Researcher: A proline sits on a strand of the target, a bacterial repeat domain-containing protein, right where this nanobody meets it.

The target sequence is MVLAALLVIVASAACDNGPMEAGERGHDESGEESNASLTKTDVFDQTRGGARLILRWNETEQAFVGTAENVTSGVIRRVRVEVHLSNGTELGPTTPTDLASGESMPVRLDARGQVFDRWSAHAEVG

The starting nanobody is QVQLVESGGGLVQAGGSLRLSCAASGFTISVWRMEWYRQAPGKEREGVARSSGNGHGTRYADSVKGRFTISRDNAKNTVYLQMNSLKPEDTAVYYCNVGVMGYGGGAYNYWGQGTQVTVSA

In silico complex, binder last:
């Protein structure tokens, strides 16, 4: 069955989960996998590359809302935020933004129209 | 319930000066990126000046460099825009804003009502 064989080939692209070898496996020790593990009542609060991201789901606004803070003594370049939803959608990245030492900025990722029950987030720098 | 209230606009002759104020409530401005924008009739809103939190720098649109200065008074929770050597093309409604790292349509921005600046030839 040709289409099934192609799907098997595509399913071997599910070996992409293997880099999660990176991800599941290589150095992905964070909650940044494509597997969304947070519920809509959980708060994401993690620091990566000196940028502290606090993010939560806002049901009324249908958006992820929070802050990014530079907790270092230097400038952090090109901070950006992504959210991964359990429905397979990726939101972001936000426009890359430099943060001065101690500077905070509100973060907002619109998810209007998305149907999901779990999510994850991560901040990238540089 | 973030609120930003702009004031200090008015009518001024070309070459004159004005100082705009942006009083903030519902948050403390000291660590936040604060920005001034302006919008002339029939035109899109454009960035004018930006102040990074904790006093770590400013940036200006090329059209206002050397004439406008953004500053803060954290004790008054207020941002200022000093506008010198005003030109008729500076005529616009001026808005202050909190910079947001956003994604998607309808990204929320905290805008005040704006203050009108009119520069007569």
């Amino acid at each position: 069955m040709v289409l099934a064989a192609l799907l098997v080939i595509v399913a071997s692209a599910a070996c992409d989960n293997g880099p999660m070898e990176a991800g599941e496996r290589g150095h992905d020790e964070s909650g940044e996998e494509s597997n969304a593990s947070l519920t809509k009542t959980d708060v994401f609060d993690q620091t990566r590359g000196g940028a502290r991201l606090i993010l939560r789901w806002n049901e009324t606004e249908q958006a992820f809302v929070g802050t990014a803070e530079n907790v270092t003594s230097g400038v952090i370049r090109r901070v950006r935020v992504e959210v991964h939803l359990s429905n397979g959608t990726e939101l972001g990245p936000t426009t890359p933004t430099d943060l001065a030492s101690g500077e905070s900025m509100p973060v907002r990722l619109d998810a209007r129209g998305q149907v999901f029950d779990r999510w994850s987030a991560h901040a990238e720098v540089g | 319930q973030v609120q930003l209230v702009e004031s200090g606009g008015g009518l001024v002759q070309a070459g004159g000066s004005l100082r705009l104020s942006c009083a903030a409530s519902g948050f403390t401005i000291s660590v936040w990126r604060m920005e001034w924008y302006r919008q002339a009739p029939g035109k899109e809103r454009e960035g004018v000046a930006r102040s990074s939190g904790n006093g770590h720098g400013t940036r200006y649109a090329d059209s206002v460099k050397g004439r406008f200065t953004i500053s803060r008074d954290n004790a008054k929770n207020t941002v200022y825009l000093q506008m010198n050597s005003l030109k008729p093309e500076d005529t616009a409604v001026y808005y202050c804003n909190v910079g947001v790292m956003g994604y998607g349509g309808g990204a929320y921005n905290y805008w005040g009502q704006g203050t009108q600046v009119t520069v007569s030839a």

Numbering runs sequentially along each chain. How do they fit together?

Modeller: All structures and binding effects here are computed, and none is an experimental finding. That proline, target P106, lies against binder W32, V98 and V100. In CDR3, M101 and Y103 pair backbones with the same strand, while CDR1's R33 forms a salt bridge with target E103. The best design so far serves as our template.

Researcher: Is G99R, in CDR3, a gain, a loss or neutral for binding?

Modeller: Neutral, as predicted. Like glycine, arginine only grazes target M105 and P106. The pose shifts, and binder V100 gains target V107 while two other packing contacts go. The template stays.

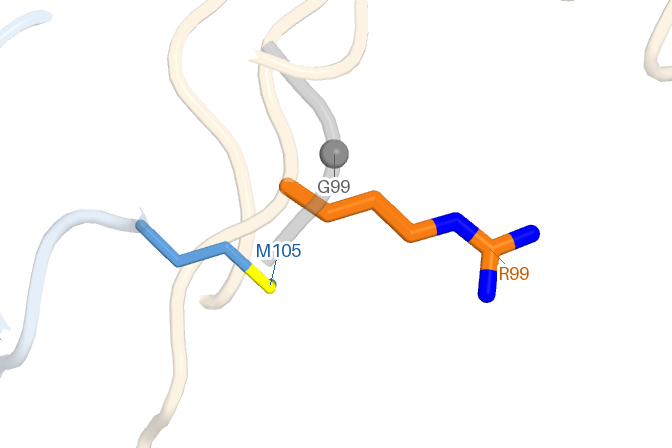
G99R near target M105, with the old side chain gray, the new one orange and target residues blue. Only one of the repeated predictions is pictured each time, with dashes for its possible hydrogen bonds; a bond that most other predictions lack is treated as absent in the text.

Researcher: Might the CDR3 mutant G102S bind more poorly?

Modeller: No, it is predicted to bind better. Both residues merely brush target T94, T95 and R108, but the pose moves and binder R33 gains a hydrogen bond to target T97. Serine may help by restraining the loop. This becomes the template.

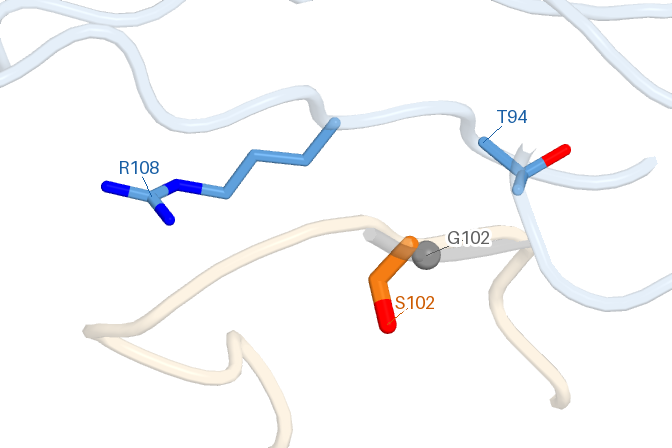
G102S with target T94 and R108.

Researcher: Which way does affinity move with G53R, in CDR2?

Modeller: Sharply downward, in the prediction. Glycine's backbone hydrogen-bonds to target E103, whereas the mutant has no reliable placement. The spot probably lacks room for arginine, however attractive the nearby acid.

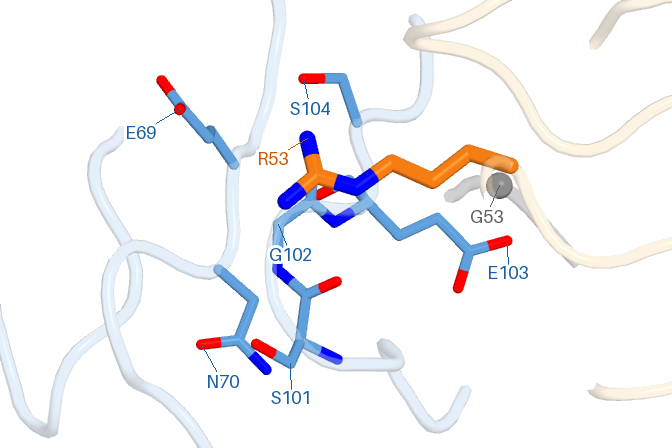
G53R laid onto the template's pose, near target S101 to S104.

Researcher: If we introduce G104T and N109D in CDR3, should the binder improve?

Modeller: No, expect no meaningful change. Position 104 loses its faint touch on target D110, and 109 trades a glancing contact with target L3 for one with V2. Binder S102 gains backbone pairing with target T95 while Y103's pairing loosens, perhaps an even exchange. Neither mutation is kept.

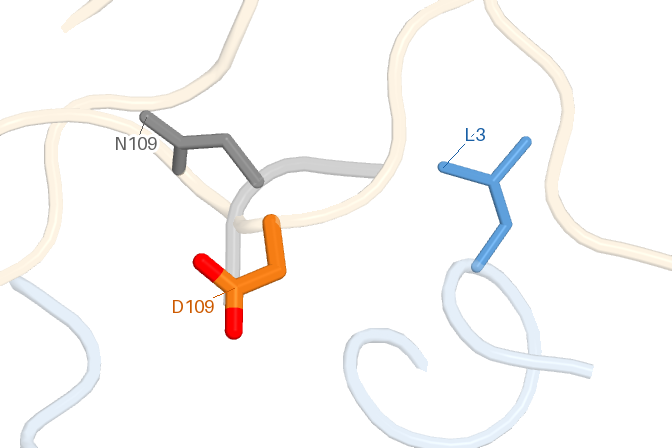
N109D with target L3.

Researcher: How would you label V100A, in CDR3?

Modeller: A large predicted loss. Valine rests on target P106, and with alanine no dependable pose emerges. One methyl group is probably too little to cover the proline ring.

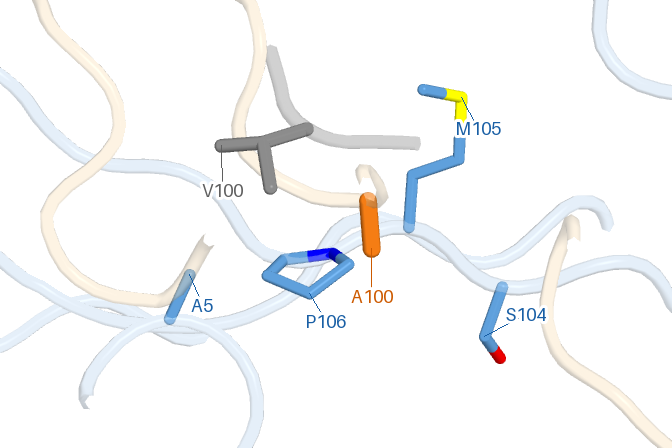
V100A laid onto the template's pose, near target M105 and P106.

Researcher: Might Y103R weaken binding?

Modeller: Yes, poorer binding is expected. Tyrosine lies against target L91, G92, T94 and L109, with backbone hydrogen bonds to R108 and D110. Arginine only skims this patch and loses those bonds. As the pose shifts, binder V31 also loses its pairing with target S104.

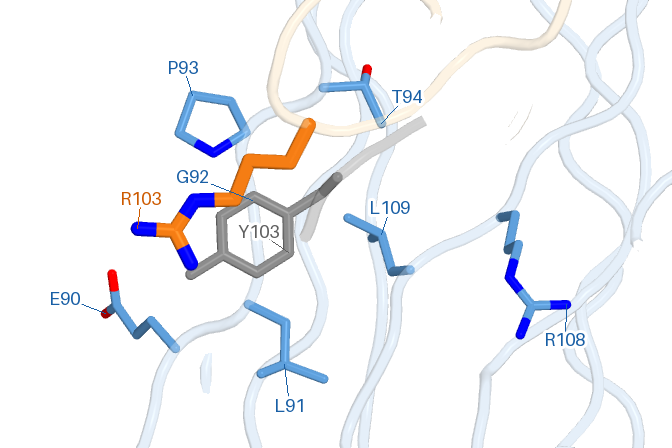
Y103R with target E90 to T94, R108 and L109.

Researcher: Where does affinity go with F27W, in CDR1?

Modeller: Downward, by prediction. Neither ring holds a lasting target contact, so the effect looks indirect. The larger ring may displace CDR1, since binder W32 leaves target S104 and R33 loses its bond to target T97.

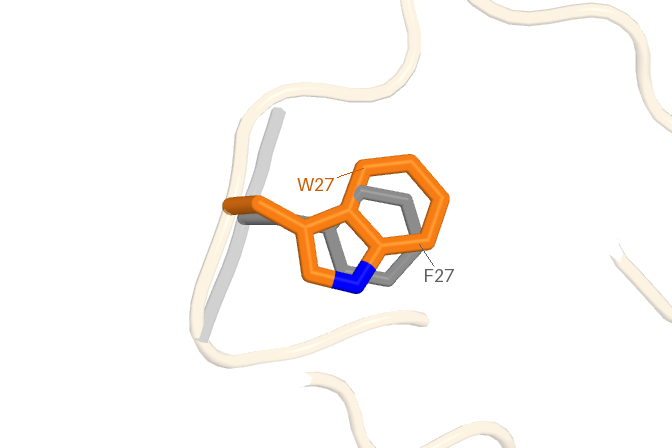
F27W, with no target residue close enough to be drawn.

Researcher: Should we expect an improvement from Y103G?

Modeller: No, expect a decline. The ring's packing and both backbone bonds disappear, leaving light contact around target T94 and L109. Binder M101 reaches target T94 and S102 pairs with target T95, apparently without making up the difference.

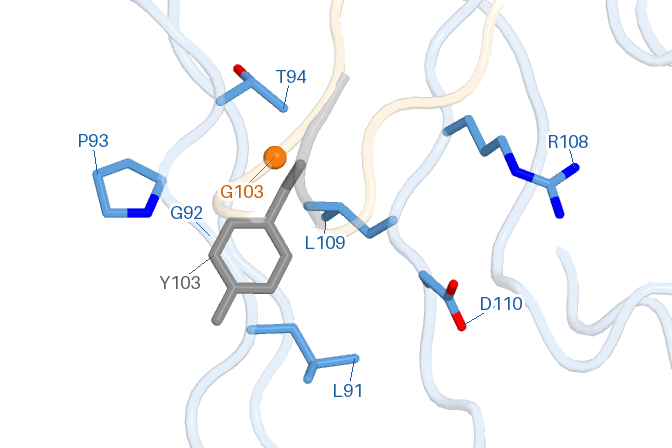
Y103G with target L91 to T94 and R108 to D110.

Researcher: Gain, loss or neutral for N54T, in CDR2?

Modeller: A heavy predicted loss. Asparagine hydrogen-bonds to the backbone of target S101 and G102, while threonine keeps no stable contact. The pose shifts, and binder W32 comes off target T67 and M105.

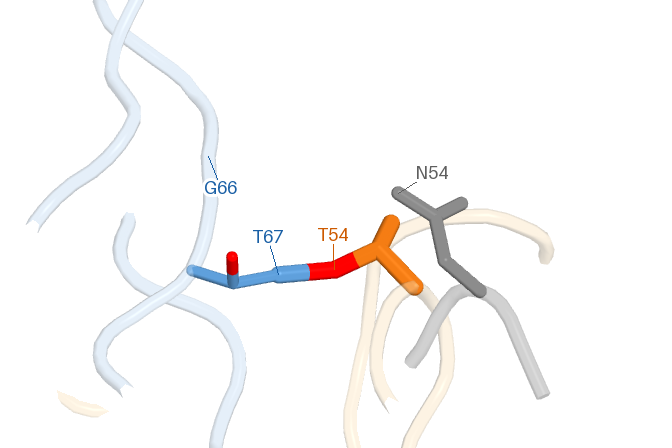
N54T with target G66 and T67.

Researcher: Might V100T with S102N bind more poorly?

Modeller: Yes, far poorer binding is expected. The template's valine covers target P106 and its serine skirts target T94, T95 and R108, but the mutant finds no convincing pose. A hydroxyl against the proline could be costly, though the two mutations cannot be separated.

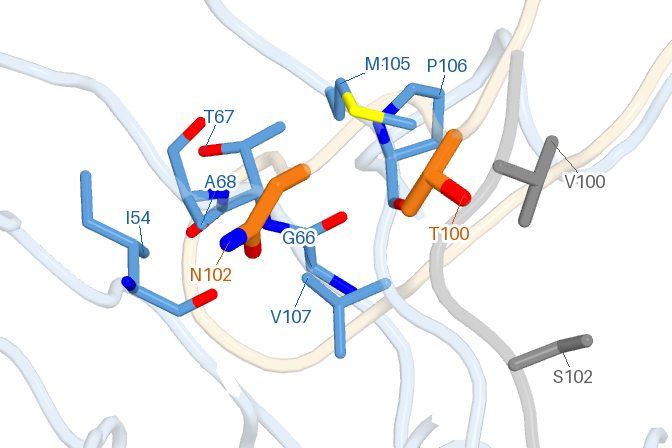
V100T and S102N laid onto the template's pose, near target M105, P106 and V107.

Researcher: In which direction does N54L take affinity?

Modeller: The predicted affinity stays about where it is. Leucine gives up asparagine's hydrogen bonds but settles against target G102, and binder R33 loses its bond to target T97. Packing can apparently substitute here, so threonine's trouble may be its branching next to the backbone. The template keeps asparagine.

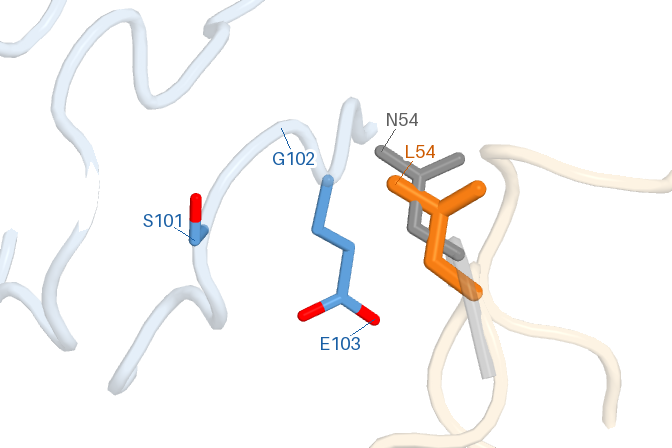
N54L with target S101, G102 and E103.

Researcher: If we introduce Y103H, should binding improve?

Modeller: No, expect a steep decline. Histidine still meets target G92 and L109, but loses L91, T94 and both backbone bonds. The contacts don't explain why it fares worse than glycine.

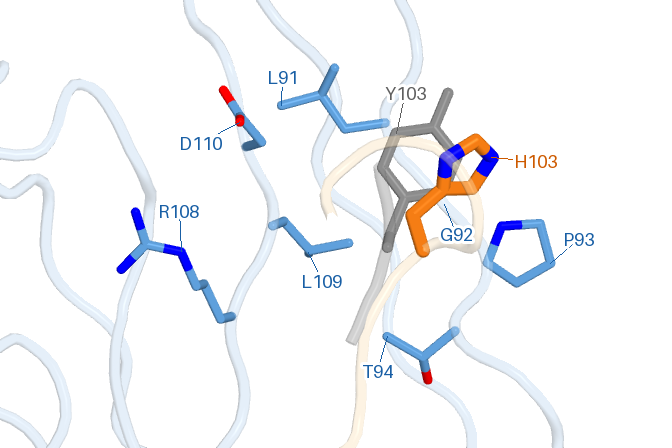
Y103H with target L91 to T94 and R108 to D110.

Researcher: What label fits V98P with Y103E, both in CDR3?

Modeller: A predicted loss. Proline drops valine's contact with target P106. Glutamate touches target G92 and L109 and hydrogen-bonds to the G92 backbone, but lacks tyrosine's strand pairing. Either mutation could be responsible.

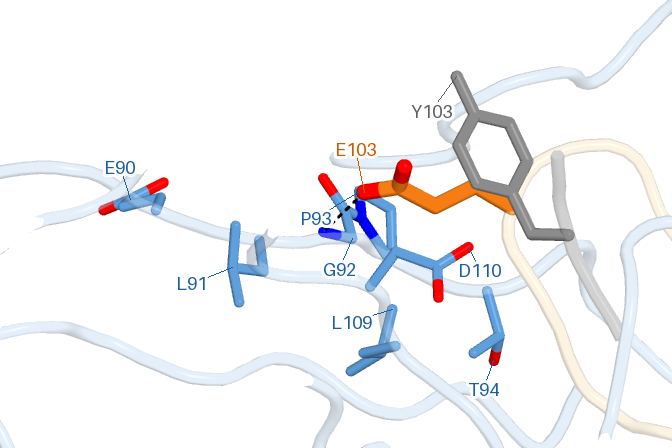
Y103E with target E90 to T94, L109 and D110.

Researcher: Might G99P bind more poorly?

Modeller: No, better binding is predicted. Proline nestles against target M105, which glycine only grazed. In the shifted pose, binder V100 gains target V107 and V31 gains target S104, though W32 leaves target T67 and M105. Proline may both fill space and stiffen CDR3. This mutant, carrying G102S too, is the new template.

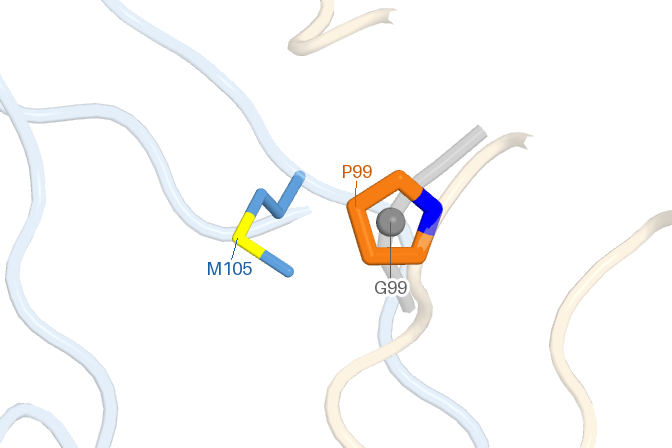
G99P with target M105.

Researcher: Which way does affinity move with Y103S and G104D?

Modeller: Upward, in the prediction, so both are kept. Serine loses tyrosine's packing and backbone bonds, and aspartate sits near the like-charged target D110, so local contacts don't explain the gain. It may come from the shifted pose, where binder R33 bonds to target T97, N54 bonds to target S101 and M101 reaches target T94. Neither mutation can be credited alone.

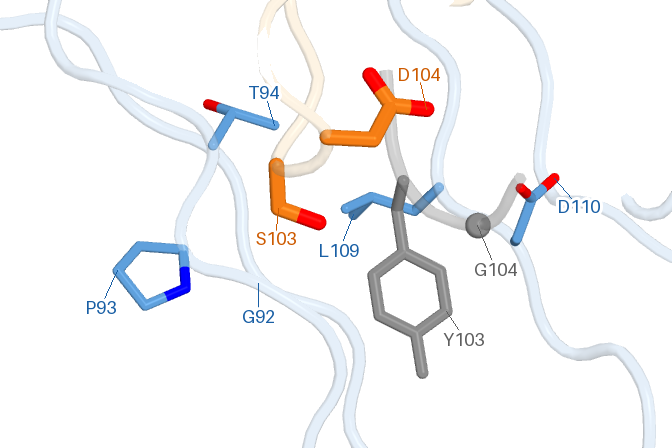
Y103S and G104D with target G92 to T94, L109 and D110.

Researcher: Which design comes out best overall?

Modeller: That last one, with G99P, G102S, Y103S and G104D. It has a confidently modelled interface and is predicted to bind far better than the start.

Its sequence is QVQLVESGGGLVQAGGSLRLSCAASGFTISVWRMEWYRQAPGKEREGVARSSGNGHGTRYADSVKGRFTISRDNAKNTVYLQMNSLKPEDTAVYYCNVPVMSSDGGAYNYWGQGTQVTVSA

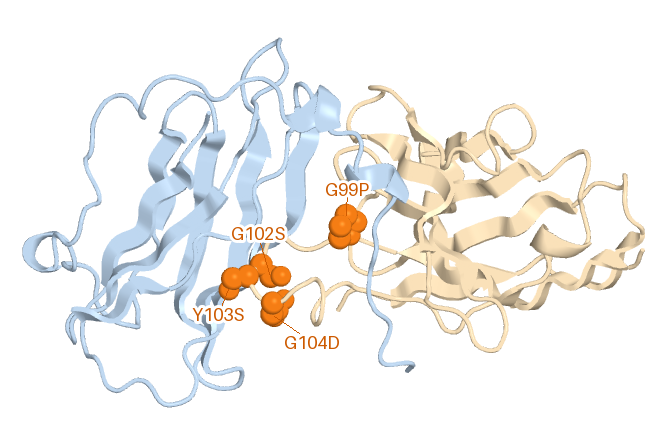
The final complex, with the target pale blue, the binder pale orange and changed side chains as orange spheres.

Researcher: So what does this target want from a binder?

Modeller: The predictions favor nonpolar cover over target M105, P106 and V107, from binder W32, V98, P99, V100 and M101. Backbone pairing accompanies it, with binder V31 on target S104, M101 on target P106 and R108, and S102 on target T95. Binder R33 supplies a positive charge for target E103, and Y108 hydrogen-bonds to target D110 and R112.

On the binder, they favor glycine at 53, phenylalanine over tryptophan at 27, and asparagine or leucine over threonine at 54. Position 103 seems to depend on context: tyrosine beats every single replacement tried, yet serine does well alongside P99 and D104. Above all, they argue against crowding position 53 or shrinking the valine that covers target P106.